Fitting a nanobody to an AsnC family regulator

A surface that mixes exposed leucines with charged side chains and the edge of a beta strand poses an awkward chemical problem. A binder has to cover the greasy parts, offer partners to the polar groups it takes out of water, and meet the strand at a distance that suits backbone hydrogen bonds. This was the problem set by a site on an AsnC family transcriptional regulator from Lentibacter.

The target sequence, which may be one domain of the protein, was: MSDCVFVQLRCKPGTTYKVAEALLLKELHSELYSTSGEWDLLLKVYVPKGEDVGKFVNERLLDVVGIERSLTTLTFKAF

The starting binder was a nanobody of 122 residues: QVQLQESGGGLVQPGGSLTLSCAASGYDDSVVAMGWFRQAPGKENEGVAAIVIEDDSTTYADSVKGRFTISRDNAKDTVYLRMNSLKPEDTAIYYCASLNEDSGGRFYWAYWGQGTQVTVSS

Predicted starting complex, target first:
């Protein structure tokens, strides 16, 4: 089971900083980056062993105003 | 270098009110938001409220919604936390922090004040 996943976020125009502060107010430990291209933010989430990845990620995104789309990428091995 | 100093803490009875202030200096272009955190004895830091510098949009923890208000005074680079309807569980050291975006695009709570004690007891 992966120890971390990456979540790409597309934000409603004008809301990227709002989304960033909301995510990091809830989770000091997560890593969050601004990105260029189709996605606005990249969130690195550490998922506890035994947790459902989809549930864990969705609980952290569910009530954050400004998120239009998300894509969760599982990881298998860091090099 | 950003420097943050909290003030306004004290002892208050349940149901009372306090307003905390965070005086900020040394702002640079990397500061994107300001926030308040609190740490009760034996507990980890908990995010309380935050405000985006660019447009003053706000976020609150569920435990304080409707009771606390974060705001800014543009003229003085001061961030406030107005706390109403205080409860014993609000007792904690309150910290002001800045959310910064570094040159690599990473967001993180970079600078922290020394804290101000709020005690709610009868």
């Amino acid at each position: 089971m992966s120890d971390c996943v990456f979540v790409q976020l597309r934000c409603k125009p004008g809301t990227t900083y709002k989304v960033a502060e909301a995510l990091l107010l809830k989770e000091l430990h997560s890593e969050l980056y601004s990105t260029s291209g189709e996605w606005d933010l990249l969130l690195k989430v550490y998922v506890p062993k035994g947790e459902d990845v989809g549930k864990f990620v969705n609980e952290r995104l569910l009530d954050v105003v400004g998120i239009e789309r998300s894509l969760t990428t599982l990881t298998f091995k860091a090099f | 270098q950003v420097q943050l100093q909290e003030s306004g803490g004290g002892l208050v009875q349940p149901g009372g009110s306090l307003t905390l202030s965070c005086a900020a200096s040394g702002y640079d272009d990397s500061v994107v938001a300001m926030g308040w955190f609190r740490q009760a004895p034996g507990k980890e830091n908990e995010g309380v409220a935050a405000i985006v510098i660019e447009d003053d949009s706000t976020t609150y923890a569920d435990s304080v919604k409707g009771r606390f208000t974060i705001s800014r005074d543009n003229a003085k680079d001061t961030v406030y936390l107005r706390m109403n309807s205080l409860k014993p569980e609000d007792t904690a050291i309150y910290y002001c922090a800045s959310l910064n975006e570094d040159s690599g695009g990473r967001f993180y709570w970079a600078y922290w004040g020394q804290g101000t004690q709020v005690t709610v007891s009868s």

All structures and outcomes here were computed by a prediction model, and real binding may differ. Residues are numbered sequentially along each chain, without an antibody numbering scheme.

On the target, a helix carried Y17, K18, A20, E21, L24 and L25, and a loop containing L28 led into a strand running from E31 to S34. The nanobody laid its second binding loop, CDR2, against the helix, while CDR3 spanned helix and strand and the framework covered the target's L25 and L28. In each round, a script mutated the best design so far, here called the template.

Round 1 made the mutation A110->L in CDR3. Carrying it, the binder was predicted to attach far less firmly. The alanine had made no steady contact with the target, and with leucine the model could not place the binder reliably, so the contacts offered no explanation. The larger side chain may have disturbed the loop itself. The starting design remained the template.

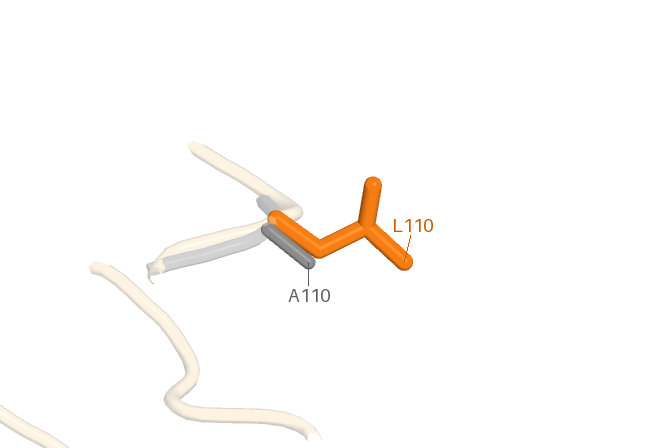
A110->L, with the old side chain in gray and the new one in orange; target residues are blue in close-ups, but none is near enough to appear here. Each close-up shows one of several predicted models, with close polar atoms joined by dashes; the description keeps to bonds found in a majority of the models.

Round 2 tried F107->I, and this binder was expected to bind more avidly than the template. The CDR3 phenylalanine had reached between helix and strand, touching the target's Y17, A20, L32, Y33, S34 and L41. Isoleucine confined its packing to Y17, A20 and L24 on the target helix, while keeping the backbone hydrogen bond to L32. Nearby, binder E101 gained packing against target Y17, and binder R106 lost touch with target E31. A compact, branched side chain apparently fitted better despite its shorter reach. The mutant became the template.

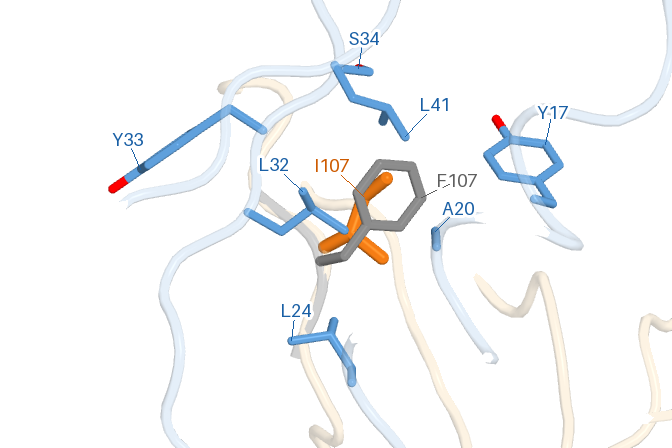
F107->I among target residues Y17, A20, L24, L32, Y33, S34 and L41.

In round 3, R106->P was modelled as strongly unfavorable for binding. Proline rested against the target's Y33 as arginine had, but its CDR3 neighbors suffered. G105 lost its backbone pairing with target S34, and I107 came away from target Y17 and A20. Proline's ring restricts the backbone, which probably bent this stretch out of its binding shape. Arginine stayed.

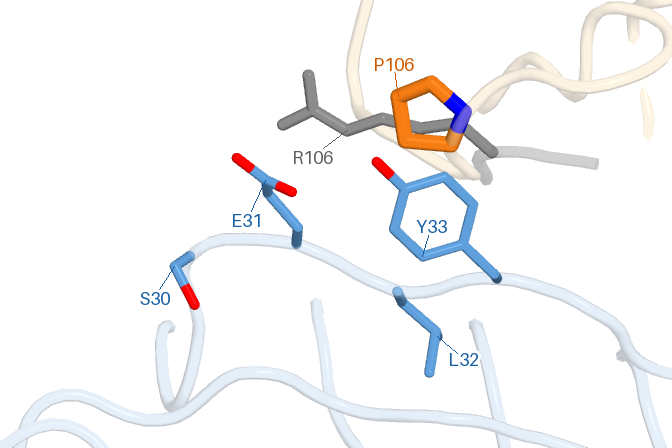
R106->P beside target residues S30, E31, L32 and Y33.

Round 4 brought G105->K, which was predicted to hinder binding severely. Lysine kept the backbone pairing with the target's S34 but lost the additional hydrogen bond that glycine's backbone had made to that residue. Binder I107 gained contact with target L32. Glycine permits close approaches and unusual backbone angles, and either might have mattered this near the strand. The mutation was dropped.

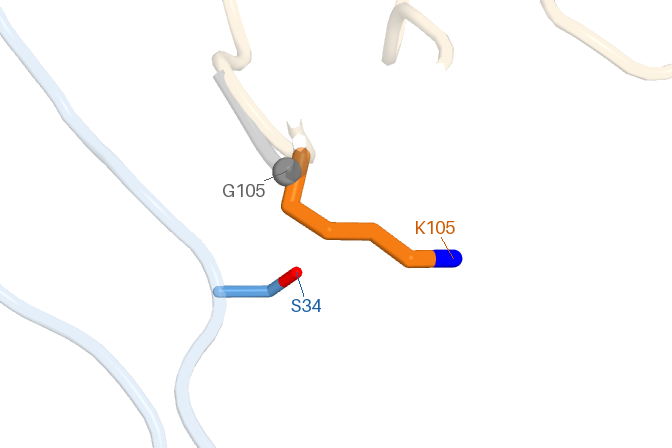
G105->K next to the target's S34.

Round 5 combined E101->Q and I107->L in CDR3. With both, the binder was expected to hold the target much less firmly. Glutamate had hydrogen bonded to the target's Y17 and S34 and lain against Y17, whereas glutamine kept only the bond to Y17. Leucine retained target Y17 and the backbone bond to L32, but traded packing on A20 and L24 for L32. Binder T59 also gained packing against target E21. A weaker, uncharged hydrogen bond acceptor and a differently branched side chain were both plausible causes, and the round could not separate them. Neither was kept.

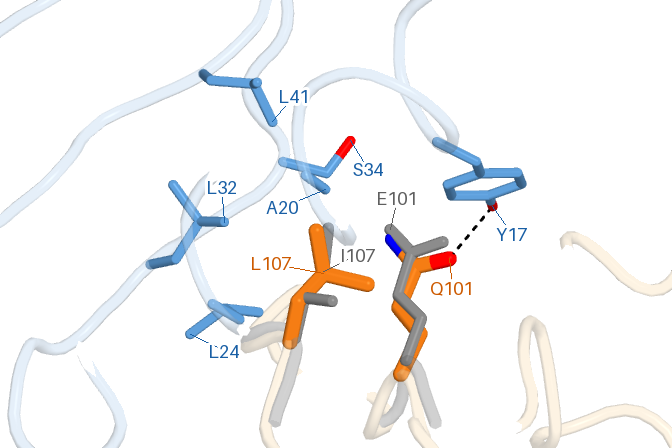
E101->Q and I107->L with target residues Y17, A20, L24, L32, S34 and L41.

The binder of round 6, with I53->T and G104->S, was predicted to bind about as avidly as the template. Position 53 in CDR2 had no lasting target contact with either side chain, and position 104 in CDR3 only grazed the target's Y33 before and after. The new hydroxyl groups seemed to find nothing on the target to bond with, and the template stood.

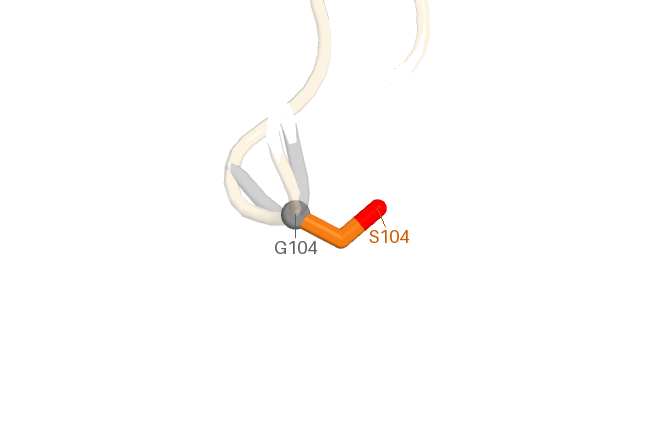
G104->S, with no target residue close enough to be drawn.

In round 7, D55->G was computed to be roughly neutral for binding. This CDR2 aspartate had just brushed the target's G14, and glycine made no steady contact. Binder I107 also lost its packing against target L24, at no evident cost. The aspartate appeared to contribute little, but removing it brought no clear gain, so it stayed.

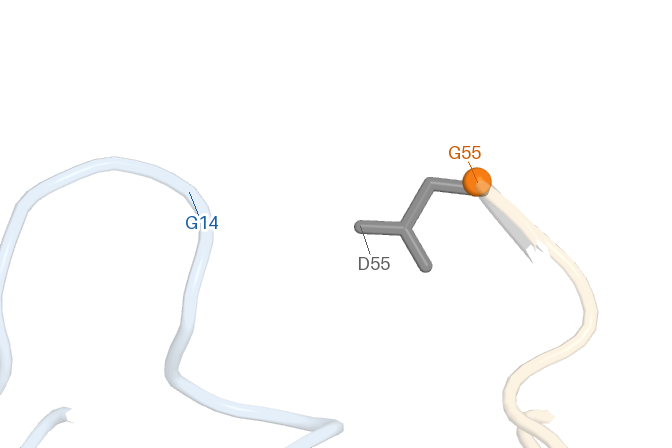
D55->G near the target's G14.

Round 8 paired E101->D with G105->F, which together hindered predicted binding greatly. The original residues had both hydrogen bonded to the target's S34, and E101 also to Y17, but the mutant had no dependable bound arrangement. Aspartate may have been too short to reach those hydroxyls, or phenylalanine too bulky to lie against the strand. Both were discarded.

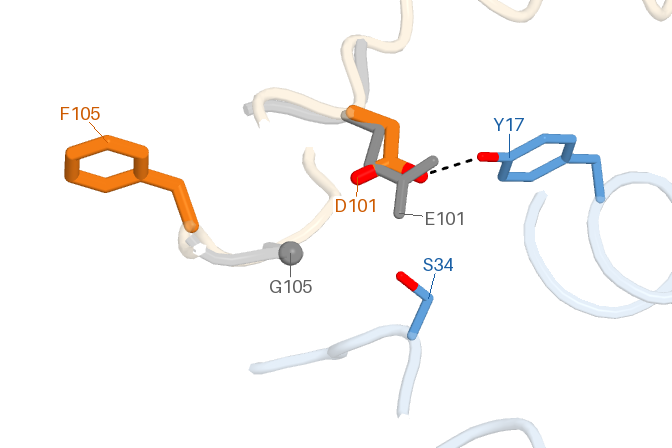
E101->D and G105->F with target residues Y17 and S34.

Carrying G105->I in round 9, the binder was predicted to grip far less firmly. Where glycine had bonded to the target's S34 through its backbone, isoleucine left the model unable to settle on a complex. Flexible, charged lysine and stiff, greasy isoleucine had now each fared badly alone, suggesting that this position had little tolerance for a side chain. Glycine was retained.

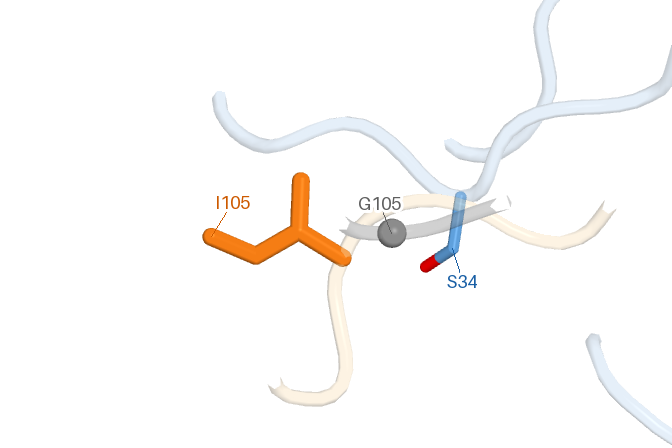
G105->I beside the target's S34.

Round 10 tested G104->N, and the mutant was expected to bind about as avidly as the template. Like glycine, asparagine only skimmed the target's Y33, although binder I107 picked up contact with target L32. The template did not change. Taken with the earlier serine, this suggested that adjacent glycines can have very different jobs, with position 104 enjoying a freedom that 105 lacked.

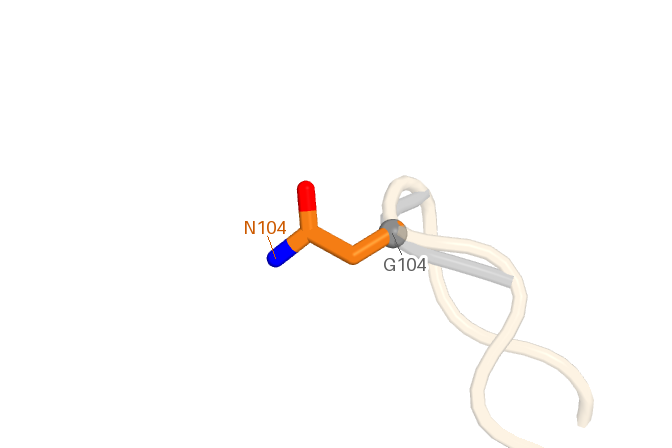
G104->N, with no target residue within drawing distance.

In round 11, I107->Y was predicted to be highly unfavorable for binding. Tyrosine gave up the target's L24 and recovered the broad set of contacts that phenylalanine had made, including Y33, S34 and L41. Meanwhile, binder E101 lost both its hydrogen bond and its packing with target Y17, and framework N45 lost target L28. A ring here seemed to compete with E101 for room around the target's Y17, and the added hydroxyl may have made matters worse. Isoleucine stayed.

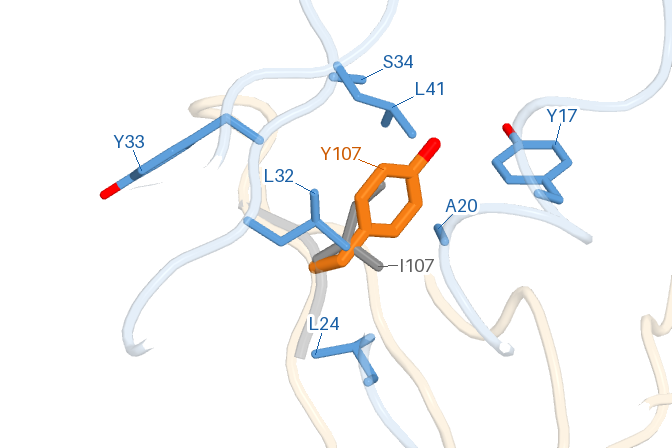
I107->Y among target residues Y17, A20, L24, L32, Y33, S34 and L41.

Round 12 introduced A33->S in CDR1, which helped binding in the model. Alanine had scarcely reached the target's E21, while serine packed against it and made a hydrogen bond. A glutamate covered by a binder gives up some of its water, and the small hydroxyl probably helped replace it. A close approach between like charges, binder D62 and target D63, also disappeared. The new template carried S33 along with I107.

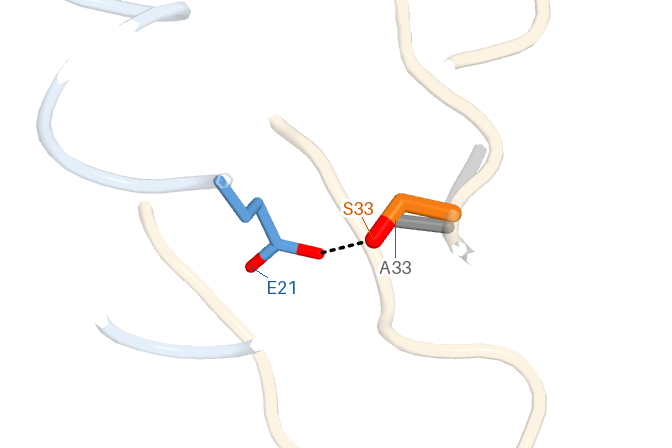
A33->S next to the target's E21.

Round 13 made V52->L in CDR2 and Y108->R in CDR3. Carrying the pair, the binder was predicted to attach more firmly. Leucine kept valine's packing against the target's Y17, K18 and E21 and its backbone bond to E21, while position 108 remained in only faint contact with target L24. Around them, binder S57 and T59 gained hydrogen bonds to target K18, binder R106 regained target E31, and binder I51 lost its backbone bond to target E21. The longer leucine may have reseated CDR2 on the helix, but neither mutation was tested alone. Both entered the template.

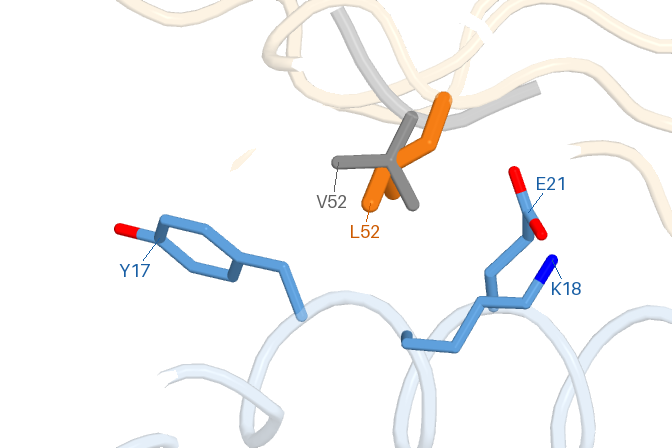
V52->L against target residues Y17, K18 and E21.

With L52->D and R106->V in round 14, the binder was expected to bind far less avidly than the template. Leucine had covered the target's Y17, K18 and E21, and arginine had lain along its E31 and Y33. No trustworthy complex emerged for the mutant. Aspartate could have been repelled by target E21, and valine might have been too short to follow the strand, but these were only possibilities. The pair was rejected.

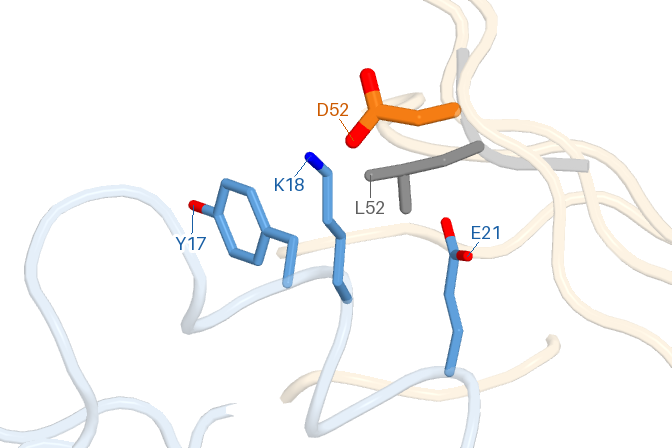
L52->D with target residues Y17, K18 and E21.

In round 15, A50->V in CDR2 was modelled as very unfavorable for binding. Valine touched the target's E21 and L25 just as alanine had. However, framework F37 lost target L25 and L28, and framework N45 lost L28 too. A new salt bridge from binder D55 to target K18, and contact between binder I107 and target L32, did not compensate. The extra bulk probably acted as a wedge, lifting the framework off the leucines. Alanine stayed.

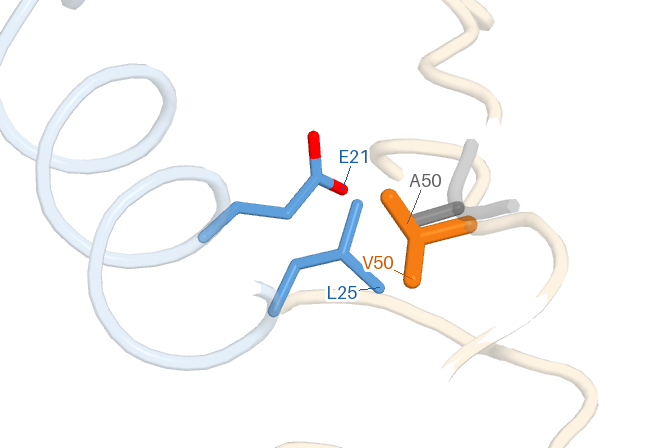
A50->V beside target residues E21 and L25.

Round 16 tried A50->K, which for this binder was predicted to hinder binding badly. Lysine also lay against the target's E21 and L25, without forming a salt bridge to the glutamate. Binder I107 gained target L32 and S34, but the same framework contacts vanished as with valine. Such different side chains causing the same loss pointed to size as the likely problem. The template was unchanged.

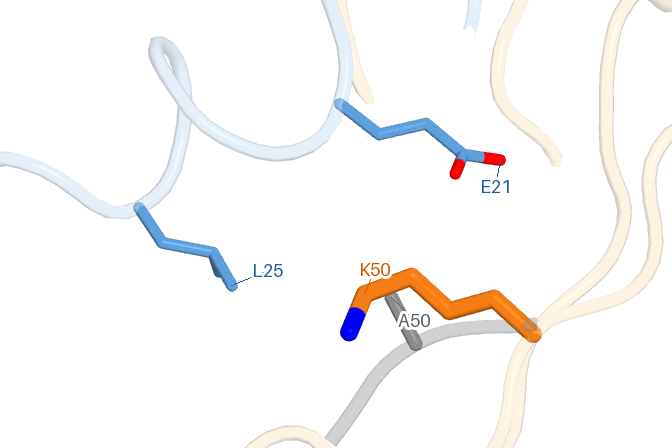
A50->K beside target residues E21 and L25.

Bearing L99->F in round 17, the binder was computed to attach much less firmly. The CDR3 leucine had packed against the target's E21 and L24. Phenylalanine kept those and added A20, and binder I107 gained target L32. Yet binder F37 and N45 both lost target L28, and binder S57 lost its hydrogen bond to target K18. A larger residue again seemed to gain local contact by displacing other parts of the interface, and leucine was kept.

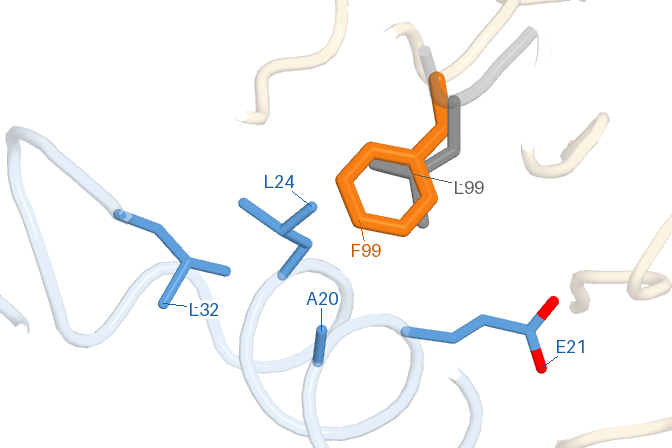
L99->F with target residues A20, E21, L24 and L32.

Round 18 combined L52->R and I107->D, giving a binder expected to bind much less avidly than the template. Both original side chains had rested on the target helix around Y17, and with charges in their place the model found no convincing complex. Burying aspartate by the target's A20 and L24 would probably be costly, as might bringing arginine near its K18, though the blame could not be divided. Neither mutation was adopted.

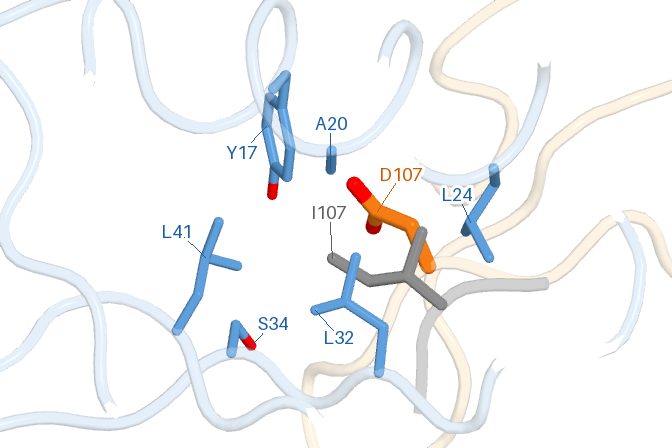
I107->D, laid onto the earlier design's pose, with target residues Y17, A20, L24, L32, S34 and L41.

The best design overall was the template from round 13, carrying A33->S, V52->L, F107->I and Y108->R. It was predicted to bind far better than the starting nanobody, and its interface was modelled with confidence.

Its sequence was: QVQLQESGGGLVQPGGSLTLSCAASGYDDSVVSMGWFRQAPGKENEGVAAILIEDDSTTYADSVKGRFTISRDNAKDTVYLRMNSLKPEDTAIYYCASLNEDSGGRIRWAYWGQGTQVTVSS

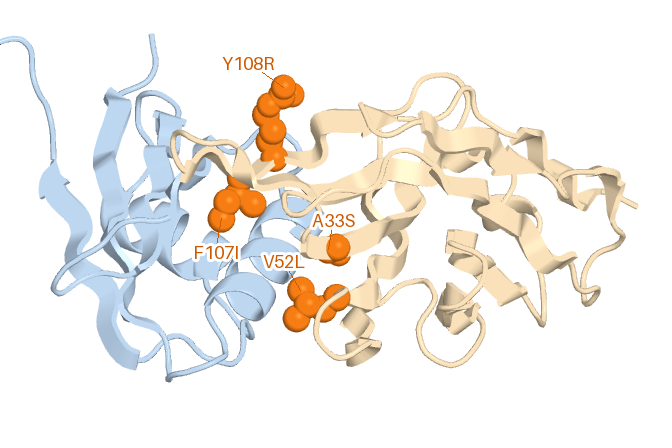
The whole final complex, with the target in pale blue, the binder in pale orange and the side chains that differ from the start as orange spheres.

Along this target's helix, the predictions favored medium-sized aliphatic side chains at binder positions 52, 99 and 107, with isoleucine the best of those tried at 107. The helix's charges were met by small polar residues, with binder S33 and T59 bonding to target E21, and binder S57, T59 and the backbone of T58 bonding to target K18. Binder F37, N45, W109 and W112 covered the target's leucine patch, and keeping F37 and N45 seated appeared to require a residue as small as alanine at position 50.

At the strand, the predictions favored backbone pairing from binder G105 and I107 to target S34 and L32, with arginine retained between them and a glutamate at 101 linking target Y17 and S34. Binder positions 53, 55 and 104 tolerated the changes tried. The things to avoid were a side chain at 105, proline at 106, a ring at 107, extra bulk at 50, 99 or 110 and, less certainly, charge at 52 or 107. In these models, a side chain that let the whole interface stay seated was worth more than one that reached further across the target.